# Worked Problems: A Nanobody Against a Thioredoxin-like Fold Protein

The target is a thioredoxin-like fold domain-containing protein from a Candidatus Saccharibacteria bacterium.

Target sequence: MKVIMLYRPDSEFARSSEQFVREFERRTGKAVEKINIDSPRGIELAQLYGVMSHPAFVATSDDGQFQKMWSGHPLPLIDELNAYADNKR

Starting nanobody, the first parent: QVQLQESGGGLVQPGGSLRLSCAASGTTEPPFFMGWYRQAPGKERELVASIFIDGIAYYAESVEGRFTISRDNVKNTLYLQMNSLKPEDTAMYYCRDYFSTSWGQGTQVTVSS

Predicted structure:
């Protein structure tokens, strides 16, 4: 399973969202991919998973099957994300 | 791990106010992202409000405009100012560091109907 974060890098919450991911990765050794929601891939993923608010964390199986989403707020707790995240590398 | 201790709960009439505190210890740096959760009997724990280290805050819709979350990074203390309290605010209130795995014992807030 893996976790992605769809966010807008020039938004009011961008810096805090990036720091949130950095702190999660530092503490767990697990990866969260940051995706600009306005990029071509970000637009495709937002449409695919029905993302309506950002930042959004989406957990999927390795083949892209939707498992869980945290859209907007609240941001996920470390143990909620950790259950879905894959190891860095 | 950070250690968290909630206080300031009590019994209050509808329309009243309370101020909750959460003292953080066991760390030399303030937690990056903290929040208040609550749990009423027979219900799941739910987010009330959360706040980043830089002061950007979020509120559950049910409390927005009535509750104010704040933090003192020097004292390592999280606060929740609760105004215009309603019976549905009755719950055990827990403070949480988003990057820890532990919950405190909480502080009870009871709003008499």
């Amino acid at each position: 399973m893996k976790v992605i974060m769809l966010y807008r890098p020039d938004s009011e919450f961008a810096r805090s969202s990036e720091q949130f991911v950095r702190e999660f990765e530092r503490r767990t050794g697990k990866a969260v991919e940051k995706i600009n929601i306005d990029s071509p891939r970000g637009i495709e993923l937002a449409q695919l998973y029905g993302v309506m608010s950002h930042p959004a964390f989406v957990a999927t199986s390795d083949d892209g099957q939707f498992q869980k989403m945290w859209s907007g707020h609240p941001l996920p707790l470390i143990d909620e994300l950790n259950a879905y995240a894959d190891n860095k590398r | 791990q950070v250690q968290l201790q909630e206080s300031g709960g009590g019994l209050v009439q509808p329309g009243g106010s309370l101020r909750l505190s959460c003292a953080a210890s066991g760390t030399t740096e303030p937690p990056f992202f903290m929040g208040w959760y609550r749990q009423a009997p027979g219900k799941e724990r739910e987010l009330v409000a959360s706040i980043f280290i830089d002061g950007i805050a979020y509120y559950a819709e049910s409390v927005e405009g009535r509750f104010t979350i704040s933090r003192d990074n020097v004292k390592n203390t999280l606060y929740l100012q609760m105004n215009s309290l309603k019976p549905e605010d009755t719950a055990m209130y827990y403070c949480r560091d988003y990057f820890s795995t532990s919950w405190g014992q909480g502080t009870q807030v009871t709003v008499s109907s």

Residues are numbered sequentially along each chain shown. Every structure here, and every gain, loss or tie, is a computed estimate rather than a measurement.

## CDR2 beside the target's Phe13 and His73

I need a binder at least as good as the parent. Does the I56L mutant clear that bar?

Result: Yes, and it is predicted to surpass the parent, so Leu56 is carried forward. Residue 56 sits in the binder's CDR2. In the parent, Ile56 lies against the target's Phe13; in the mutant, Leu56 keeps that contact and also reaches the target's Glu12. Both side chains are greasy and equal in size, so the gain probably comes from leucine's different branching, which lets it cover a little more of the target here.

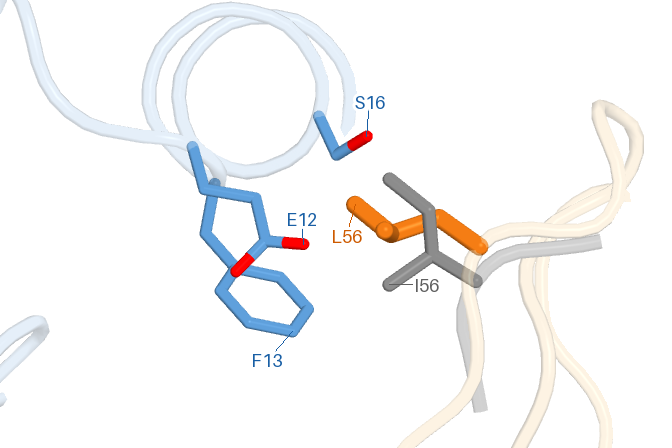
Close-up of I56L with the target's Glu12, Phe13 and Ser16; the old side chain is gray, the new one orange and the target's residues blue. The close-ups each come from a single predicted structure, whose polar contacts are dashed; a bond that most other predictions lack is treated as absent in the text.

Could Y58S weaken the interaction with the target?

Result: Yes, it is likely to weaken it greatly, and the parent stays as it was. Tyr58, also in the binder's CDR2, rests against the target's His73. After the substitution, the model no longer places residue 58 reliably against the target. Serine is small and has no aromatic ring, so it probably cannot replace the broad surface that tyrosine offers to the histidine.

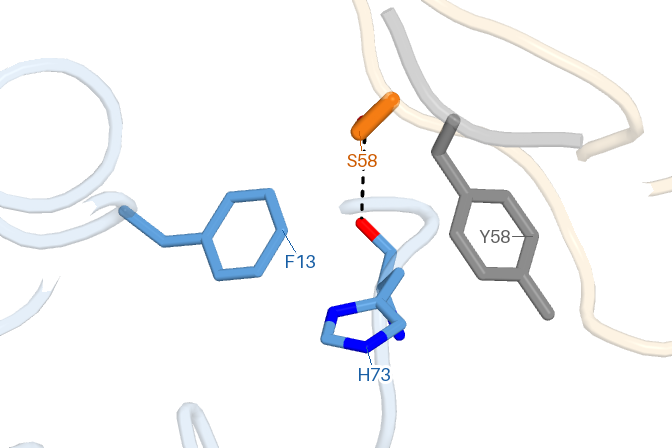
Close-up of Y58S with the target's Phe13 and His73.

Is the L56Y/Y58E mutant predicted to be the better binder here?

Result: No, it is predicted to be far worse, and neither substitution is kept. In the parent, the binder's Leu56 touches the target's Glu12 and Phe13, while its Tyr58 touches the target's His73. In the mutant, neither Tyr56 nor Glu58 has a dependable position at the interface. Replacing Tyr58 with a charged, non-aromatic side chain plausibly contributes, since that position has already proved sensitive. Because the two changes come together, however, their shares of the loss cannot be separated.

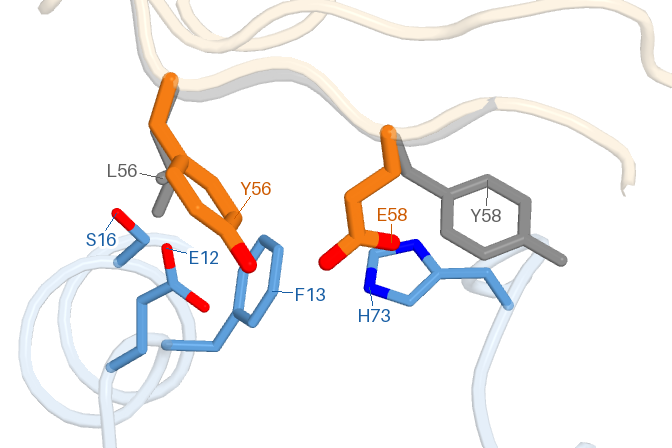
Close-up of L56Y/Y58E, laid onto the earlier design's pose, with the target's Glu12, Phe13, Ser16 and His73.

When you have a moment, I would like to know how the A57S mutant compares with the parent in its affinity for the target.

Result: It is predicted to match the parent closely, so Ala57 remains. This CDR2 residue lies between two contact positions but makes only marginal contact with the target's Phe13 itself, and Ser57 does the same. The substitution adds one small polar group to a small side chain. With so little contact at stake, a neutral outcome is unsurprising.

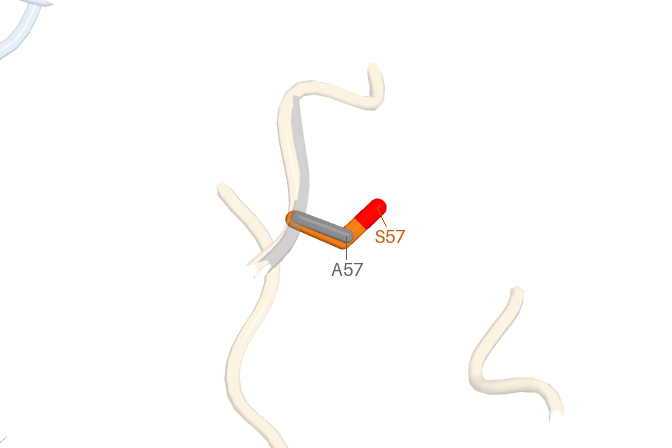
Close-up of A57S, where no target residue is close enough to be drawn.

## The target helix from Ser16 to Arg27

Does the F99L mutant represent an improvement in binding to the target?

Result: No, it is a predicted regression, and a large one; the parent keeps Phe99. This CDR3 residue has the widest set of contacts in the binder, touching the target's Phe20, Glu23, Phe24, Arg27 and Ile78. Its backbone also hydrogen-bonds to Arg27. With Leu99, the model gives no trustworthy placement for the residue. Leucine is still hydrophobic, so greasiness alone seems not to be enough; the size and aromatic character of phenylalanine probably matter among so many neighbors.

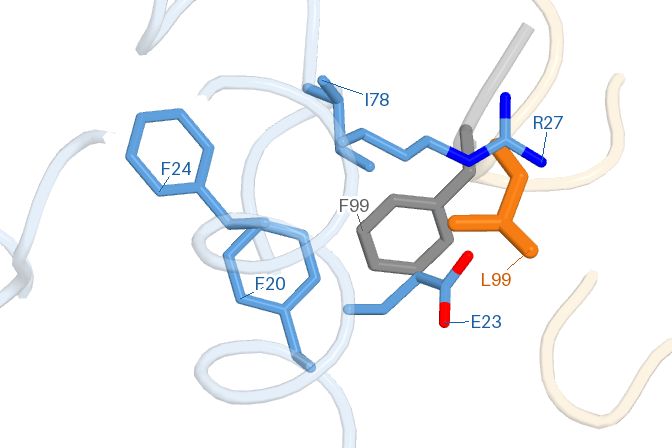
Close-up of F99L with the target's Phe20, Glu23, Phe24, Arg27 and Ile78.

I need a binder at least as good as the parent. Does the F33E mutant clear that bar?

Result: No, it is predicted to fall far short, and Phe33 stays. In the parent, this CDR1 residue lies against the target's Phe20 and Leu75, both hydrophobic. Once it becomes glutamate, its contact with them can no longer be modelled with confidence. A negative charge is a poor match for two greasy partners, which is the likely reason for the loss.

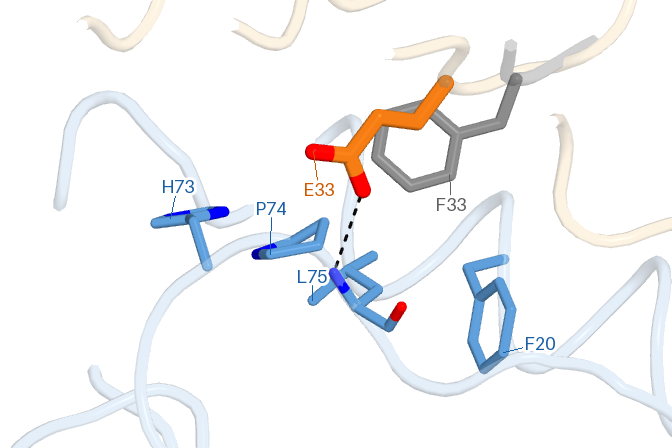
Close-up of F33E with the target's Phe20, His73, Pro74 and Leu75.

Could D54H weaken the interaction with the target?

Result: Yes, it is expected to weaken it, though not drastically, and Asp54 is retained. In the parent, this CDR2 residue only grazes the target's Ser16; in the mutant, His54 grazes the target's Gln19 instead. The substitution removes a negative charge and brings in a larger ring, but one marginal contact simply replaces another. The contacts do not explain the loss.

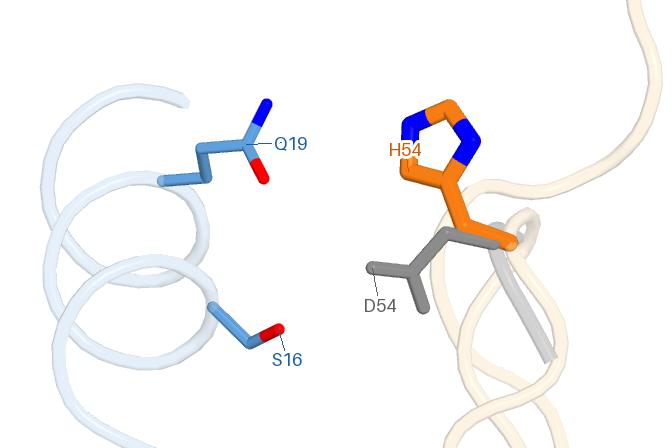
Close-up of D54H with the target's Ser16 and Gln19.

Is the F33Y mutant predicted to be the better binder here?

Result: Yes, it is predicted to be better, and Tyr33 joins Leu56 in the new parent. The aromatic ring at this CDR1 position still rests against the target's Phe20 and Leu75, and the side chain now also hydrogen-bonds to the backbone of Leu75. Elsewhere, the binder's Tyr98 trades its contact with the target's Leu75 for one with Pro74. The likely benefit is that tyrosine keeps the ring and adds a polar group that finds a partner.

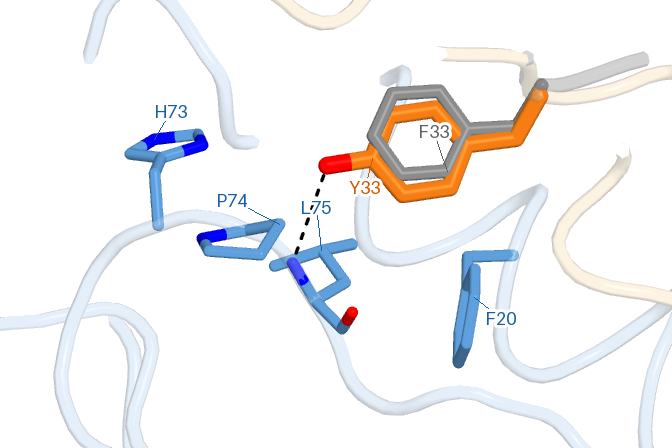
Close-up of F33Y with the target's Phe20, His73, Pro74 and Leu75.

## From Phe13 and Glu23 to the Leu75 loop

When you have a moment, I would like to know how the A57S/Y58Q mutant compares with the parent in its affinity for the target.

Result: It is predicted to fall short of the parent, and neither CDR2 substitution is carried forward. Gln58 touches the target's Phe13 as well as His73, whereas Tyr58 touches only His73 in the parent. Ser57 loses its predecessor's slight contact with Phe13, and the binder's Phe52 also lets go of Phe13. Since A57S alone is predicted to be neutral in an earlier parent, the loss of tyrosine's aromatic ring is the likelier cause, though the pair does not prove it.

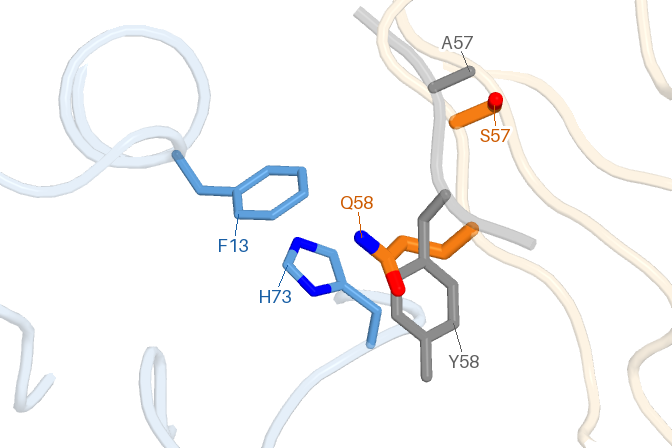
Close-up of A57S/Y58Q with the target's Phe13 and His73.

Does the E29R mutant represent an improvement in binding to the target?

Result: No, it is a predicted regression, and Glu29 stays. In the parent, this CDR1 residue forms a salt bridge with the target's Arg26 but sits near the like-charged Glu23. Reversing the charge reverses the arrangement: Arg29 pairs with Glu23 and sits near Arg26. The backbone of the binder's Phe99 even gains a hydrogen bond to the target's Arg27. One attraction and one repulsion exist in either case, so these contacts do not explain why the mutant is worse.

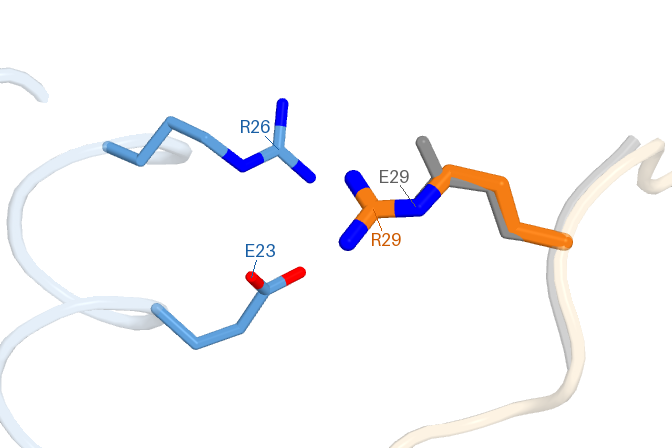
Close-up of E29R with the target's Glu23 and Arg26.

I need a binder at least as good as the parent. Does the Y98N mutant clear that bar?

Result: No, it is predicted to fall short, and Tyr98 remains. In the parent, this CDR3 residue lies against the target's Pro74 and Leu77, and its backbone hydrogen-bonds with that of Ile78. Asn98 keeps the backbone bond and the Leu77 contact, and its side chain gains a hydrogen bond to the backbone of Leu75. It loses Pro74, however, while the binder's Leu47 picks up the target's His73. The new polar contact probably does not make up for the missing aromatic surface.

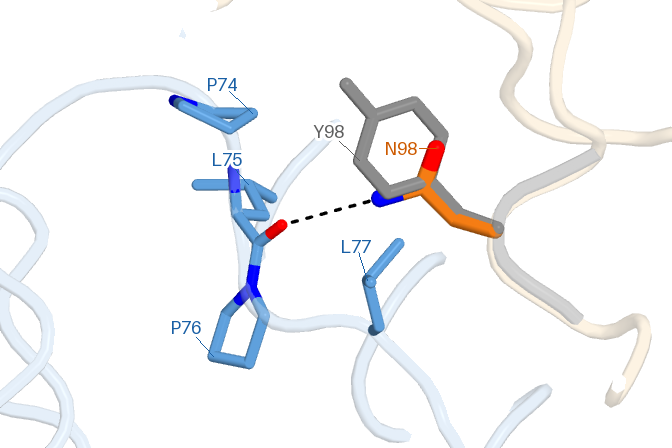
Close-up of Y98N with the target's Pro74, Leu75, Pro76 and Leu77.

Could Y33D weaken the interaction with the target?

Result: Yes, it is likely to weaken it greatly, so Tyr33 is kept. The parent's tyrosine touches the target's Phe20 and Leu75, and its side chain hydrogen-bonds to the backbone of Leu75. The model cannot settle Asp33 in that place. Aspartate is small and charged, and it offers no ring to the two hydrophobic residues. That is the probable problem, and it agrees with the result for glutamate at the same position.

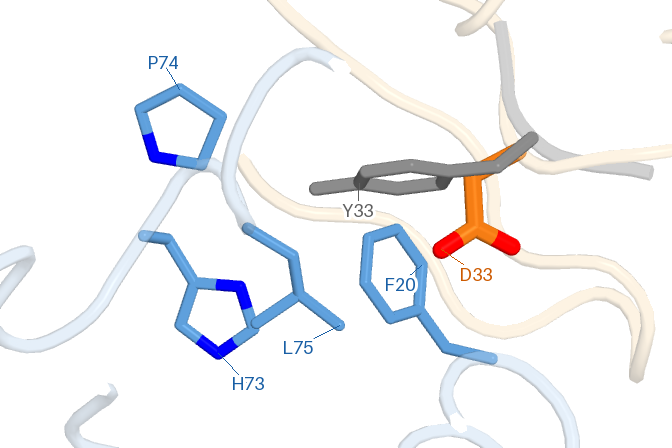
Close-up of Y33D, laid onto the earlier design's pose, with the target's Phe20, His73, Pro74 and Leu75.

Is the L56I mutant predicted to be the better binder here?

Result: No, it is predicted to be worse, and Leu56 stays. This substitution restores the starting residue in CDR2, now beside Tyr33 rather than Phe33. Ile56 still touches the target's Phe13 but gives up Glu12, the same contact that appears when leucine is introduced. The two comparisons agree, which suggests that leucine's shape suits this spot better than isoleucine's.

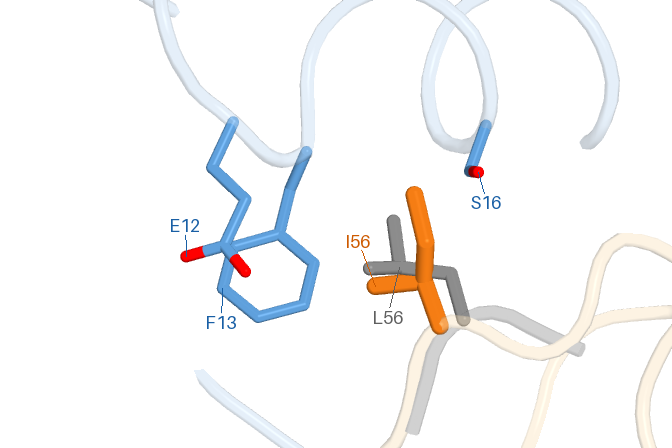
Close-up of L56I with the target's Glu12, Phe13 and Ser16.

## CDR1, CDR2 and CDR3 around Phe20 and Leu75

When you have a moment, I would like to know how the F32I/R96K mutant compares with the parent in its affinity for the target.

Result: It is predicted to outperform the parent, and both substitutions are carried forward. In CDR1, Phe32 touches the target's Gln19 and Phe20, while Ile32 touches Gln19 and Glu23. In CDR3, Lys96 keeps both the positive charge of Arg96 and its contact with the target's Leu77. Elsewhere in the binder, Tyr98 gains the target's Leu75, and the backbone of Phe99 gains a hydrogen bond to Arg27. These extra contacts may help, but nothing here shows which substitution is responsible.

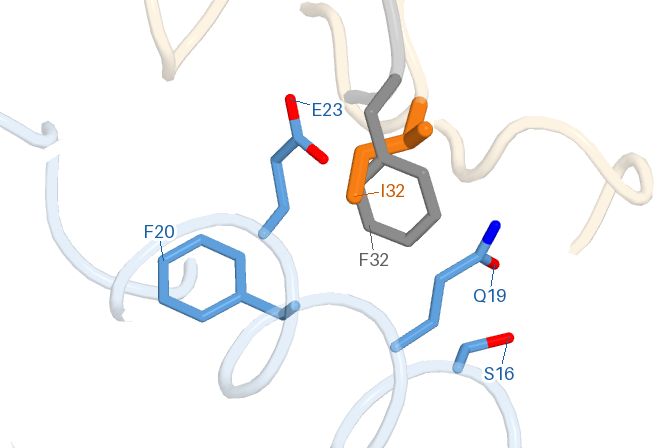
Close-up of the F32I substitution with the target's Ser16, Gln19, Phe20 and Glu23.

Does the Y33F mutant represent an improvement in binding to the target?

Result: No, it is a predicted regression, and a large one; Tyr33 stays. Phe33 still rests against the target's Phe20 and Leu75, but the side chain's hydrogen bond to the backbone of Leu75 is gone. The binder's Tyr98 also loses Pro74, while its Trp103 gains Leu77. The missing polar group is the likely cause, in line with the gain seen when tyrosine first enters. Why the loss is now so large is not clear from the contacts.

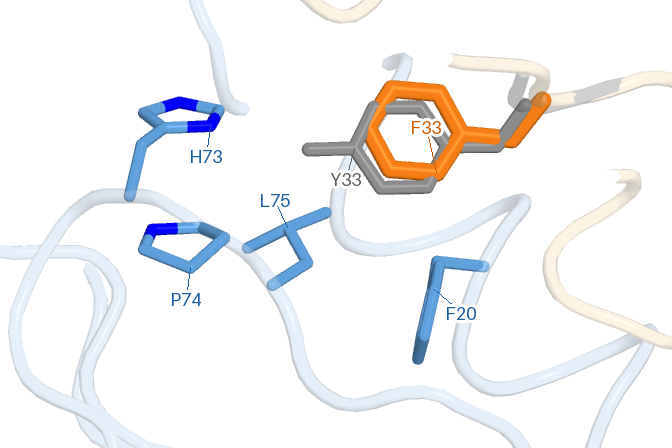
Close-up of Y33F with the target's Phe20, His73, Pro74 and Leu75.

I need a binder at least as good as the parent. Does the F52L mutant clear that bar?

Result: No, it is predicted to fall far short, and Phe52 is retained. In the parent, this CDR2 residue touches the target's Phe13, Ser16 and Leu75. Leu52 keeps only Ser16, and the neighboring Leu56 loses the target's Glu12. Leucine is hydrophobic but smaller than phenylalanine and not aromatic, so it probably cannot span the same group of residues.

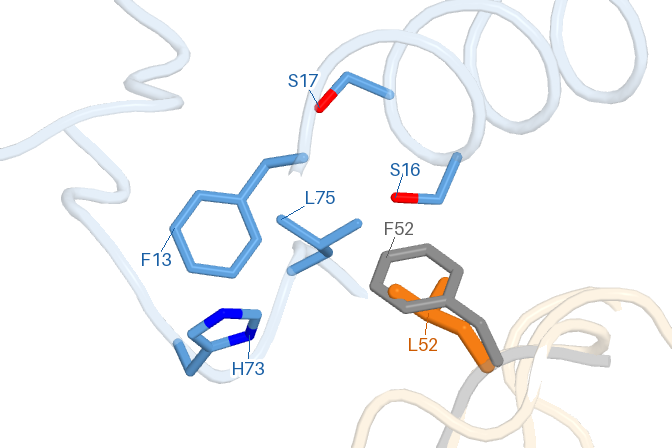
Close-up of F52L with the target's Phe13, Ser16, Ser17, His73 and Leu75.

Could I53S weaken the interaction with the target?

Result: Yes, it is expected to weaken it, and Ile53 stays in the parent. This CDR2 residue has only a slight contact with the target's Gln19, and Ser53 has much the same. The substitution exchanges a greasy side chain for a smaller polar one, but the contacts offer no explanation for the drop.

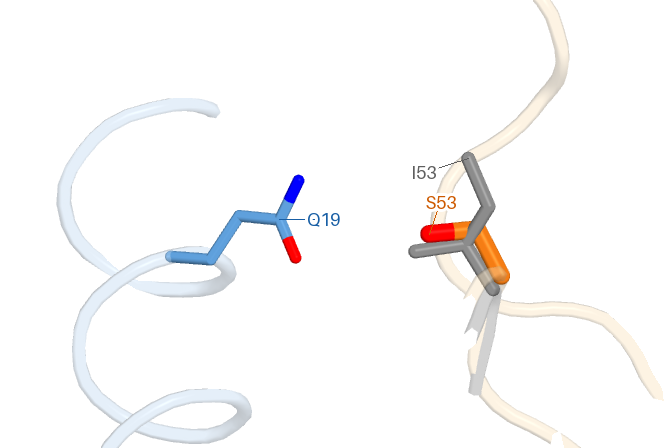
Close-up of I53S with the target's Gln19.

Is the Y58E/F99N mutant predicted to be the better binder here?

Result: No, it is predicted to be far worse, and the parent is unchanged. The binder's Tyr58 touches the target's His73, and its Phe99 touches Phe20, Glu23, Phe24, Arg27 and Ile78, with a backbone hydrogen bond to Arg27. Neither replacement can be positioned with confidence. Both substitutions swap an aromatic ring for a polar or charged group, a likely handicap at each site, but the pair does not reveal how the damage divides.

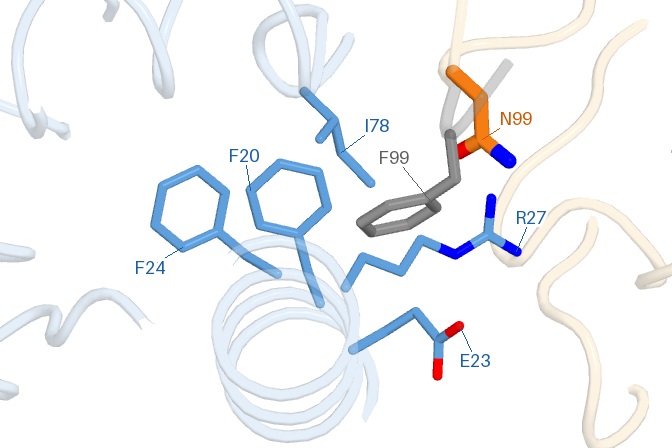
Close-up of the F99N substitution with the target's Phe20, Glu23, Phe24, Arg27 and Ile78.

When you have a moment, I would like to know how the Y33R/F99D mutant compares with the parent in its affinity for the target.

Result: It is predicted to fall far short of the parent, and neither substitution is kept. The parent's Tyr33 and Phe99 both touch the target's Phe20; Tyr33 also engages Leu75, and Phe99 engages Arg27. The model finds no reliable home for Arg33 or Asp99. Asp99 is opposite in charge to the target's Arg27, yet that does not rescue the mutant. Two aromatic rings give way to charges at once, which probably costs hydrophobic contact, but the individual effects remain unknown.

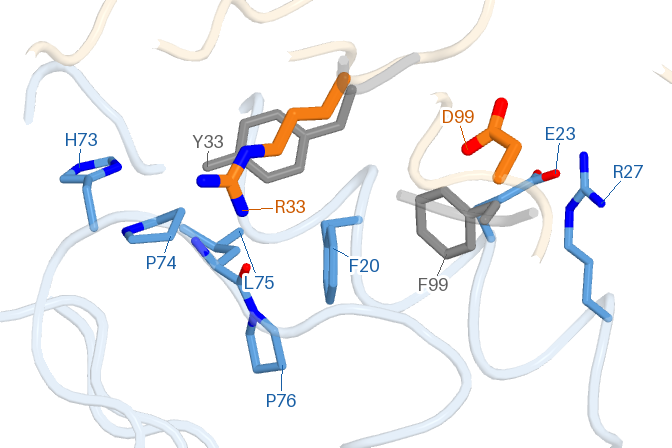
Close-up of Y33R/F99D, laid onto the earlier design's pose, with the target's Phe20, Glu23, Arg27, His73, Pro74, Leu75 and Pro76.

## The complete complex

The best design overall carries I56L, F33Y, F32I and R96K, and is predicted to bind far better than the starting nanobody.

Final nanobody: QVQLQESGGGLVQPGGSLRLSCAASGTTEPPIYMGWYRQAPGKERELVASIFIDGLAYYAESVEGRFTISRDNVKNTLYLQMNSLKPEDTAMYYCKDYFSTSWGQGTQVTVSS

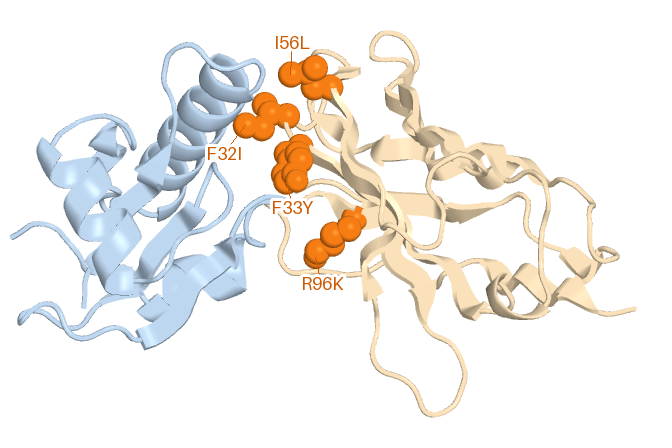
The whole final complex, with the target pale blue, the binder pale orange and the side chains that differ from the start shown as orange spheres.

## What this target wants from a binder

The predictions favor an aromatic core on the binder. Position 99 wants phenylalanine, facing the target's Phe20, Phe24 and Ile78: leucine alone is far worse, and asparagine and aspartate appear only in failing pairs. Position 52 also favors phenylalanine over leucine. Position 33 wants tyrosine, which combines a ring for Phe20 and Leu75 with a side-chain hydrogen bond to the backbone of Leu75. Phenylalanine is the weaker choice there, and glutamate and aspartate are far worse.

Tyrosine is also favored at position 58, beside the target's His73, and at position 98, along the stretch from Pro74 to Leu77. Position 56 prefers leucine to isoleucine, a result seen in both directions. Ile32 and Lys96 are favored as a pair, with their separate contributions unresolved.

Away from this core, position 57 accepts alanine or serine alike. Glu29, Ile53 and Asp54 are each favored over the one alternative tried, for reasons the contacts leave open. The main things to avoid are charges at position 33 and the loss of aromatic rings at positions 52, 58, 98 and 99. A new polar contact, as with Asn98, does not necessarily repay a lost ring.